Student: The target is a type II toxin-antitoxin system HicB family antitoxin: MKKIAVLIERDSDGNLVASTPELPGCYTQAKTMDELIVRMEEAIKLYLETVDEEFKKNLHKNFVGIQFLEVPMG

The starting nanobody is: QVQLVESGGGLVQAGGSLRLSCAASERISDFASMGWFRQAPGKEREFVAAINWRDGRTDYADSVKGRFTISRDNNKNTISLQMNSLKPEDTAVYYCAASYSYLRRLFLGIVDHWGQGTQVTVSS

This is the structural model for those sequences.
Amino acid sequence: MKKIAVLIERDSDGNLVASTPELPGCYTQAKTMDELIVRMEEAIKLYLETVDEEFKKNLHKNFVGIQFLEVPMG
Amino acid sequence: QVQLVESGGGLVQAGGSLRLSCAASERISDFASMGWFRQAPGKEREFVAAINWRDGRTDYADSVKGRFTISRDNNKNTISLQMNSLKPEDTAVYYCAASYSYLRRLFLGIVDHWGQGTQVTVSS
């Protein structure tokens, strides 16, 4: 099992939209978090079936992580 | 339940044009991608064109590039396929497709909903 970071945002229609920095062009959306997670797990699996072995070997080599920073807000 | 309804199919002479439309029973922005597939008798259903809702990016099969244009109309809640310079090889049943996912492209494996199809026949 490998962990893949998933970014979740809400669109103007209220849909939850999932994407990931490591899988460019992999998007899914749903109206609830539970649906979103199920759909995104399926989408990631399918995406990885469409990429070559070189892509998979390089997974996690270029993406290091996400860091939250506190910044002054004026 | 989601319904997709195609219209605009018909008989046309080679070199002619047709415009297909697909109306959705829910907001088209609820899908990550929508598009068109086609199936000729005795052949597998094949990709024609898609639009990614998030950025509006379009994709086309090589066989239709430059001749077909996919577009969307949020006010009418439809997508359309303008088909120009039609060839007999374009004869098929055309299906509207919708997916909650987009994986660099729209393909059969991620389609969540299909329309019933509309026949396009291109005569010599």
């Amino acid at each position: 099992m490998k962990k893949i970071a998933v970014l979740i945002e809400r669109d103007s229609d209220g849909n939850l939209v999932a994407s990931t920095p490591e899988l460019p062009g992999c998007y899914t959306q749903a109206k609830t978090m539970d649906e979103l997670i199920v759909r995104m797990e399926e989408a990631i699996k399918l995406y990885l079936e469409t990429v070559d072995e070189e892509f998979k070997k390089n997974l996690h080599k270029n993406f290091v992580g996400i860091q939250f920073l506190e910044v002054p807000m004026g | 339940q989601v319904q997709l309804v195609e219209s605009g199919g018909g008989l046309v002479q080679a070199g002619g044009s047709l415009r297909l439309s697909c109306a959705a029973s829910e907001r088209i922005s609820d899908f990550a991608s929508m598009g068109w597939f086609r199936q000729a008798p005795g052949k597998e259903r094949e990709f024609v064109a898609a639009i990614n809702w998030r950025d509006g990016r379009t994709d086309y099969a090589d066989s239709v590039k430059g001749r077909f244009t996919i577009s969307r109309d949020n006010n009418k809640n439809t997508i359309s396929l303008q088909m120009n310079s039609l060839k007999p090889e374009d004869t098929a049943v055309y299906y509207c497709a919708a997916s909650y996912s987009y994986l660099r492209r729209l393909f059969l494996g991620i389609v969540d909903h299909w329309g019933q199809g509309t026949q396009v026949t291109v005569s010599s």

Where do they meet?

Tutor: Along the target's G25 to Q29 stretch, its neighbouring strand and loop, and a helix face spanning R39 to T50. Numbering is sequential along each chain. Structures and outcomes alike are computed, with no lab measurement.

Student: In the binder, CDR1's S29 hydrogen-bonds to target D13 and Q29. CDR3's Y100 makes backbone hydrogen bonds with target T28 and Q29 and rests against R39. How does S29L+Y100D compare with the start?

Tutor: It is predicted to bind far more weakly, with no reliable pose. Losing either a hydroxyl or a ring could be responsible. The start remains the running best.

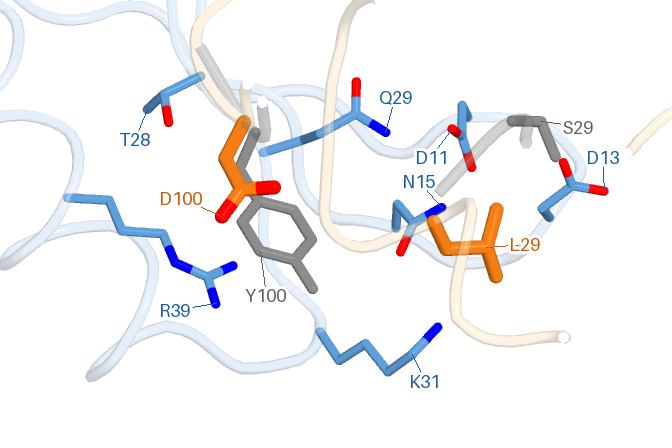
S29L+Y100D overlaid on the earlier pose near target D13, Q29 and R39, with old side chains gray, new ones orange and target residues blue. In every panel, a dashed line is a polar contact in that particular model; the text counts only contacts that most of the models share.

Student: CDR1's A32 sits against target Q29. Would I regret ordering A32G?

Tutor: Probably; predicted binding worsens, and the pose becomes uncertain. Glycine removes the methyl and may loosen the loop.

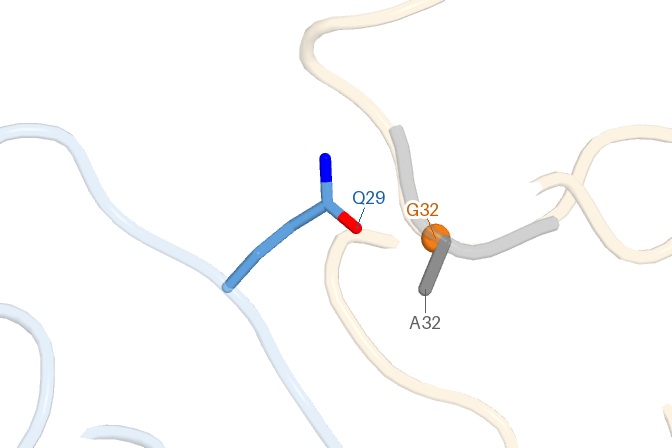
A32G beside target Q29.

Student: Binder F31 only grazes target Q29. Does F31L tighten or loosen binding?

Tutor: Loosens it, by the prediction, leaving no dependable pose. So faint a contact doesn't explain that; perhaps the ring supports CDR1.

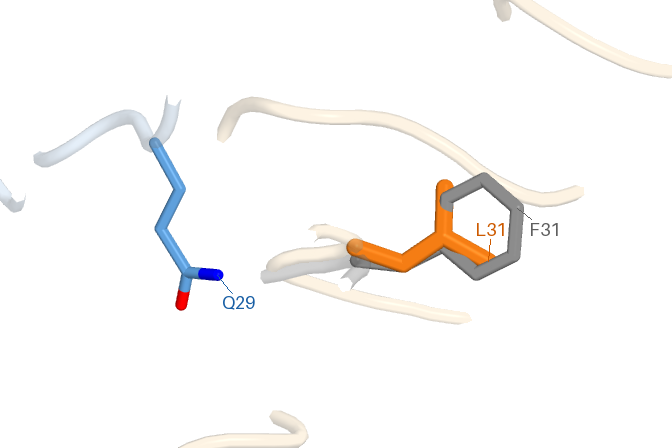
F31L near target Q29.

Student: Does Y100L alone, replacing the ring against target R39, weaken the interaction?

Tutor: Yes, greatly, in the model, and no clear pose emerges. Leucine could make the same backbone bonds, so the flat ring, suited to lying against arginine, probably matters.

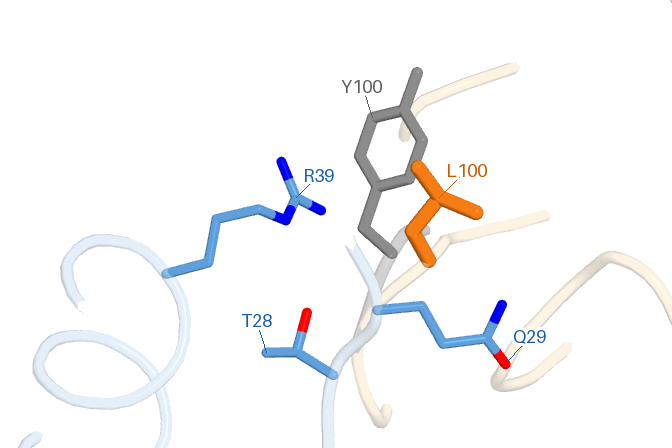
Y100L with target T28, Q29 and R39.

Student: CDR3's Y102 pairs backbones with target Y27 and leans on it. How does Y102G compare?

Tutor: Expected binding is far weaker, without a trustworthy pose. Glycine likely sacrifices both ring packing and backbone stiffness.

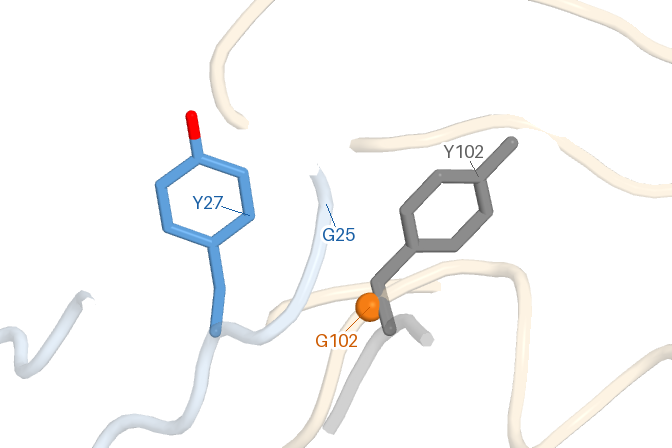
Y102G beside target G25 and Y27.

Student: Binder D30 hydrogen-bonds to target N15 and Q29 and forms a salt bridge with K31. Would I regret D30T+Y100N, which also replaces the ring at target R39?

Tutor: Probably; predicted binding falls sharply and the pose is unresolved. Losing the ring might suffice, so the charge's role stays unclear.

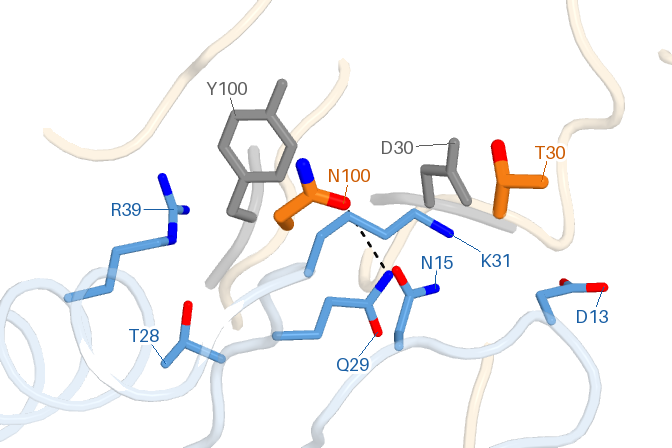
D30T+Y100N near target N15, Q29, K31 and R39.

Student: CDR3's G109 just brushes target L46. Is G109S tighter or looser?

Tutor: Seemingly neither, as modelled, so it isn't kept. Serine also only brushes L46, and its hydroxyl offers little to a leucine.

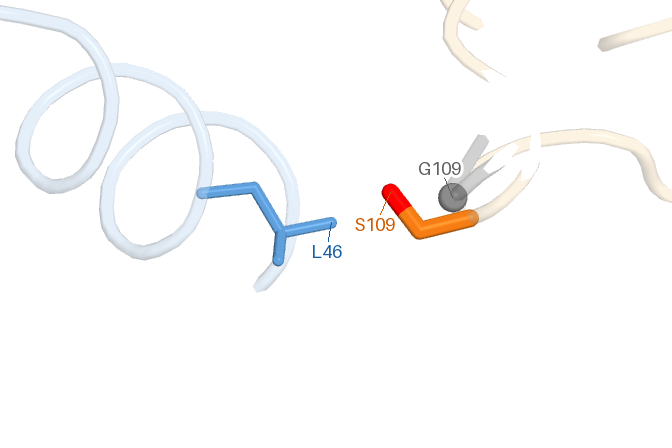
G109S near target L46.

Student: CDR2's R54 forms a salt bridge with target E9 and lies across V17 and Y27. Does R54K weaken the interaction?

Tutor: No, predicted binding is essentially unaffected. Lysine, also long and positive, keeps those contacts, though binder Y100 loses its bond to target T28. R54 stays.

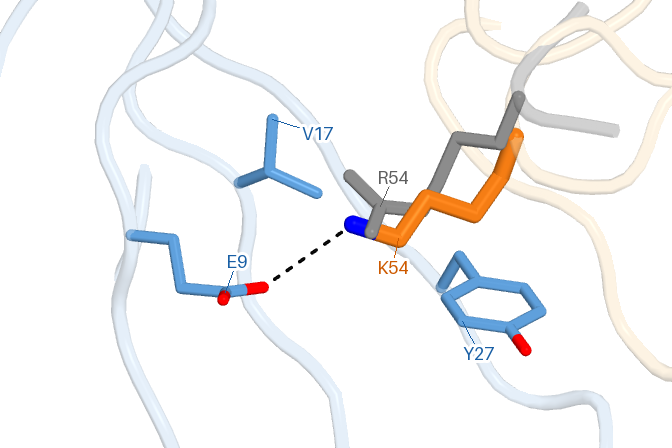
R54K with target E9, V17 and Y27.

Student: CDR3's L103 nestles among target C26, A43, L46 and Y47. How does L103I compare?

Tutor: It is predicted to bind more tightly and becomes the running best. Isoleucine touches only A43 and L46, and bonds to target T28 drop out, but binder R105 now hydrogen-bonds to target T50 and binder L106 reaches L46. Branching nearer the backbone may reseat the loop against the helix.

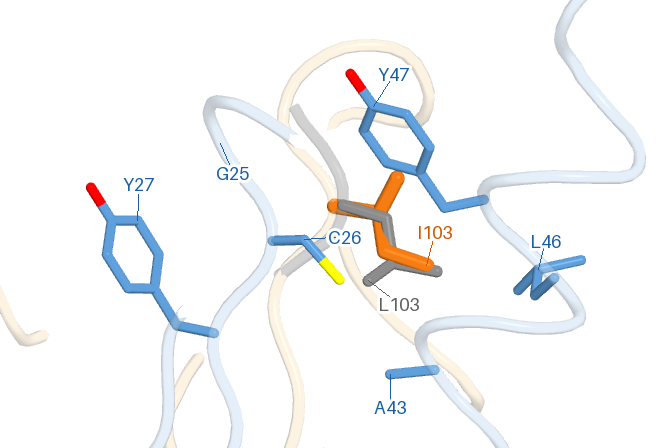
L103I among target C26, A43, L46 and Y47.

Student: On that background, would I regret Y102S, replacing the ring on target Y27?

Tutor: Probably; computed binding is much worse. Serine retains the Y27 contacts and adds a hydrogen bond to target G25's backbone, while binder R105 loses its T50 bonds. Apparently a hydroxyl can't replace a broad aromatic surface.

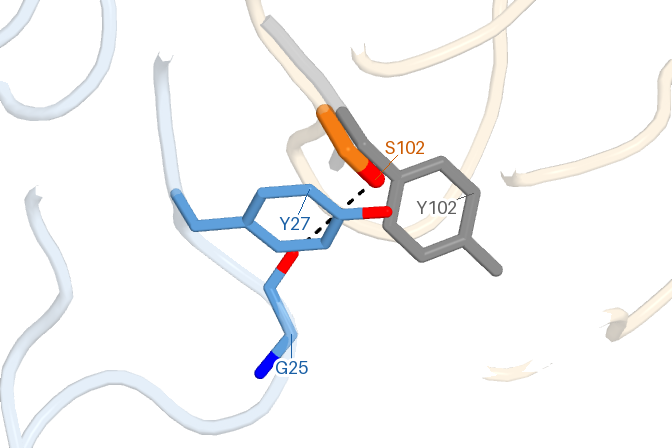
Y102S beside target G25 and Y27.

Student: Back to binder F31, on the fringe of target Q29. Does F31W tighten or loosen binding?

Tutor: Loosens it greatly, the prediction says, with no settled pose. Since leucine also fares poorly, this spot may need phenylalanine's particular shape.

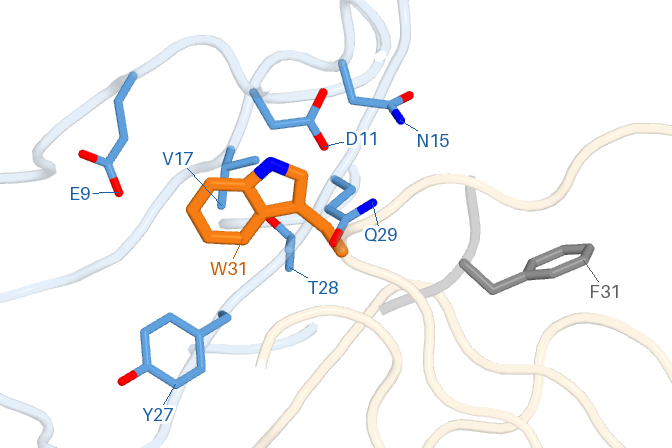
F31W overlaid on the earlier pose near target N15, Y27 and Q29.

Student: Binder G109 now has no stable target contact. Does G109P weaken the interaction?

Tutor: No, the modelled interaction tightens, and proline joins L103I in the running best. It packs against target L46, while binder A32 and R54 gain contacts with target Y27, and Y100 regains its T28 bond. Unlike serine, proline offers a nonpolar ring and may stiffen CDR3.

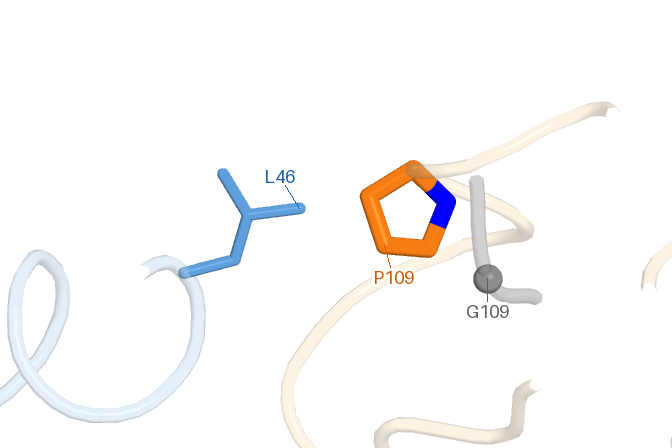
G109P beside target L46, with the old binder laid onto the new pose.

Student: CDR3's I110 rests on target E42, A43 and L46. How does I110F compare?

Tutor: It is expected to bind far more weakly, with no credible pose. The ring is probably too bulky against this helix.

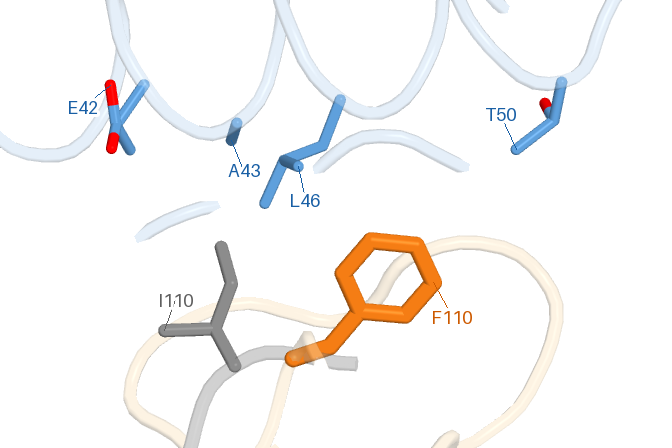
I110F near target E42, A43 and L46.

Student: CDR3's R104 touches target G25 and pairs backbones with it. Would I regret R104D?

Tutor: Not really; predicted binding is about unchanged, so it isn't adopted here. Aspartate keeps both contacts, suggesting the backbone matters more than the charge.

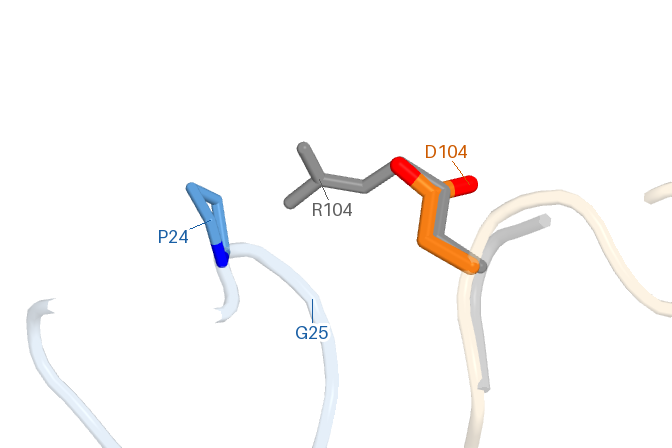
R104D beside target P24 and G25.

Student: Binder Y100 still bonds to target T28 and Q29 and lies against R39. Is Y100S tighter or looser?

Tutor: Much looser, by the prediction. Serine preserves the backbone bonds and even hydrogen-bonds to R39, which again suggests the ring itself is what counts.

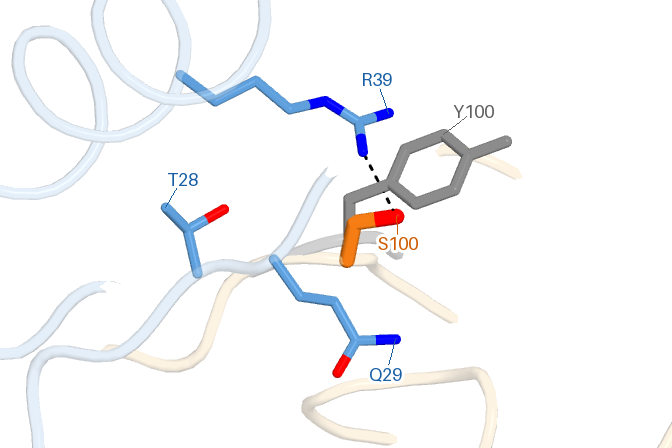
Y100S with target T28, Q29 and R39.

Student: Binder R54 engages target E9, V17 and Y27, and CDR3's L106 touches target T50. Does R54Q+L106Y weaken the interaction?

Tutor: Yes, in the model. Glutamine trades those contacts for a hydrogen bond to target Q29, while tyrosine touches L46 and T50. Uncovering V17 and Y27 may hurt, but neither substitution is isolated.

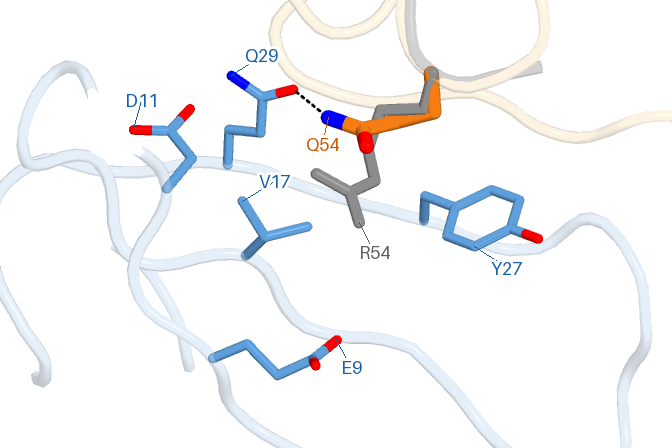
R54Q near target E9, V17, Y27 and Q29.

Student: Binder D30 holds target N15, Q29 and K31, and Y102 contacts target G25 and Y27. How does D30S+Y102F compare?

Tutor: This candidate is predicted to bind more weakly. Serine keeps only the backbone bond to Q29, and phenylalanine retains Y27 but loses G25. The missing salt bridge is a plausible cause, though either substitution could contribute.

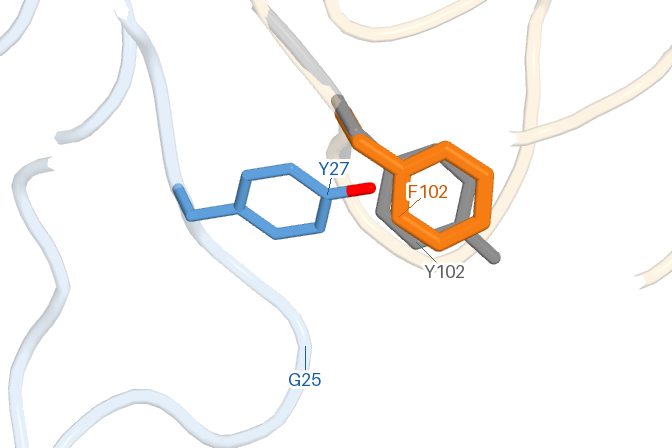
Y102F beside target G25 and Y27.

Student: CDR1's S33 has no lasting target contact, and binder R104 pairs with target G25. Would I regret S33E+R104D?

Tutor: No, predicted binding improves, and both are kept. Glutamate makes no lasting contact either, and aspartate still pairs with G25. Binder S101 gains packing against target T28, while R54 loses its E9 salt bridge. R104D alone changes little, pointing to S33E or the combination, but the contacts don't show why.

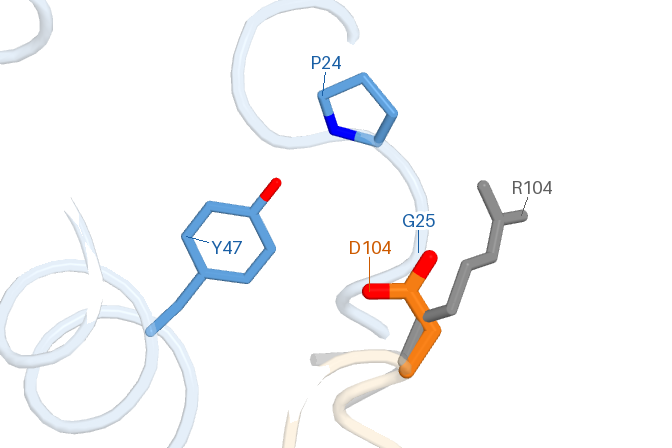
R104D near target P24, G25 and Y47.

Student: Which candidate is best overall?

Tutor: S33E+L103I+R104D+G109P, which has a confidently modelled interface and is predicted to bind far better than the start: QVQLVESGGGLVQAGGSLRLSCAASERISDFAEMGWFRQAPGKEREFVAAINWRDGRTDYADSVKGRFTISRDNNKNTISLQMNSLKPEDTAVYYCAASYSYIDRLFLPIVDHWGQGTQVTVSS

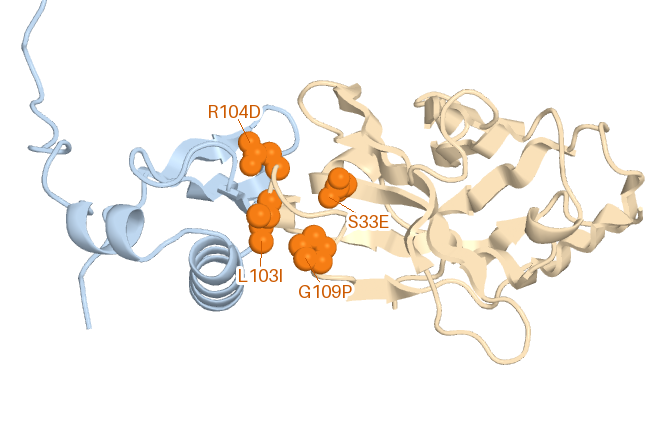
The final complex, with the target pale blue, the binder pale orange and side chains differing from the start as orange spheres.

Student: So what does this target want from a binder?

Tutor: The predictions favor CDR3 backbone pairing at positions 100, 102 and 104 with target Q29, Y27 and G25, backed by tyrosines at 100 against R39 and 102 against Y27. The target helix around A43 and L46 suits compact nonpolar side chains: isoleucine at 103 and 110, with proline at 109.

In CDR1, they favor keeping F31 and A32 and, less certainly, the polar contacts of S29 and D30. Position 54 accepts arginine or lysine over target V17 and Y27. Position 104 tolerates either charge, with aspartate doing best alongside E33.

They argue against replacing either tyrosine ring with a small or aliphatic side chain, even one that adds a hydrogen bond, and against resizing 31, trimming 32 to glycine or putting a bulky ring at 110.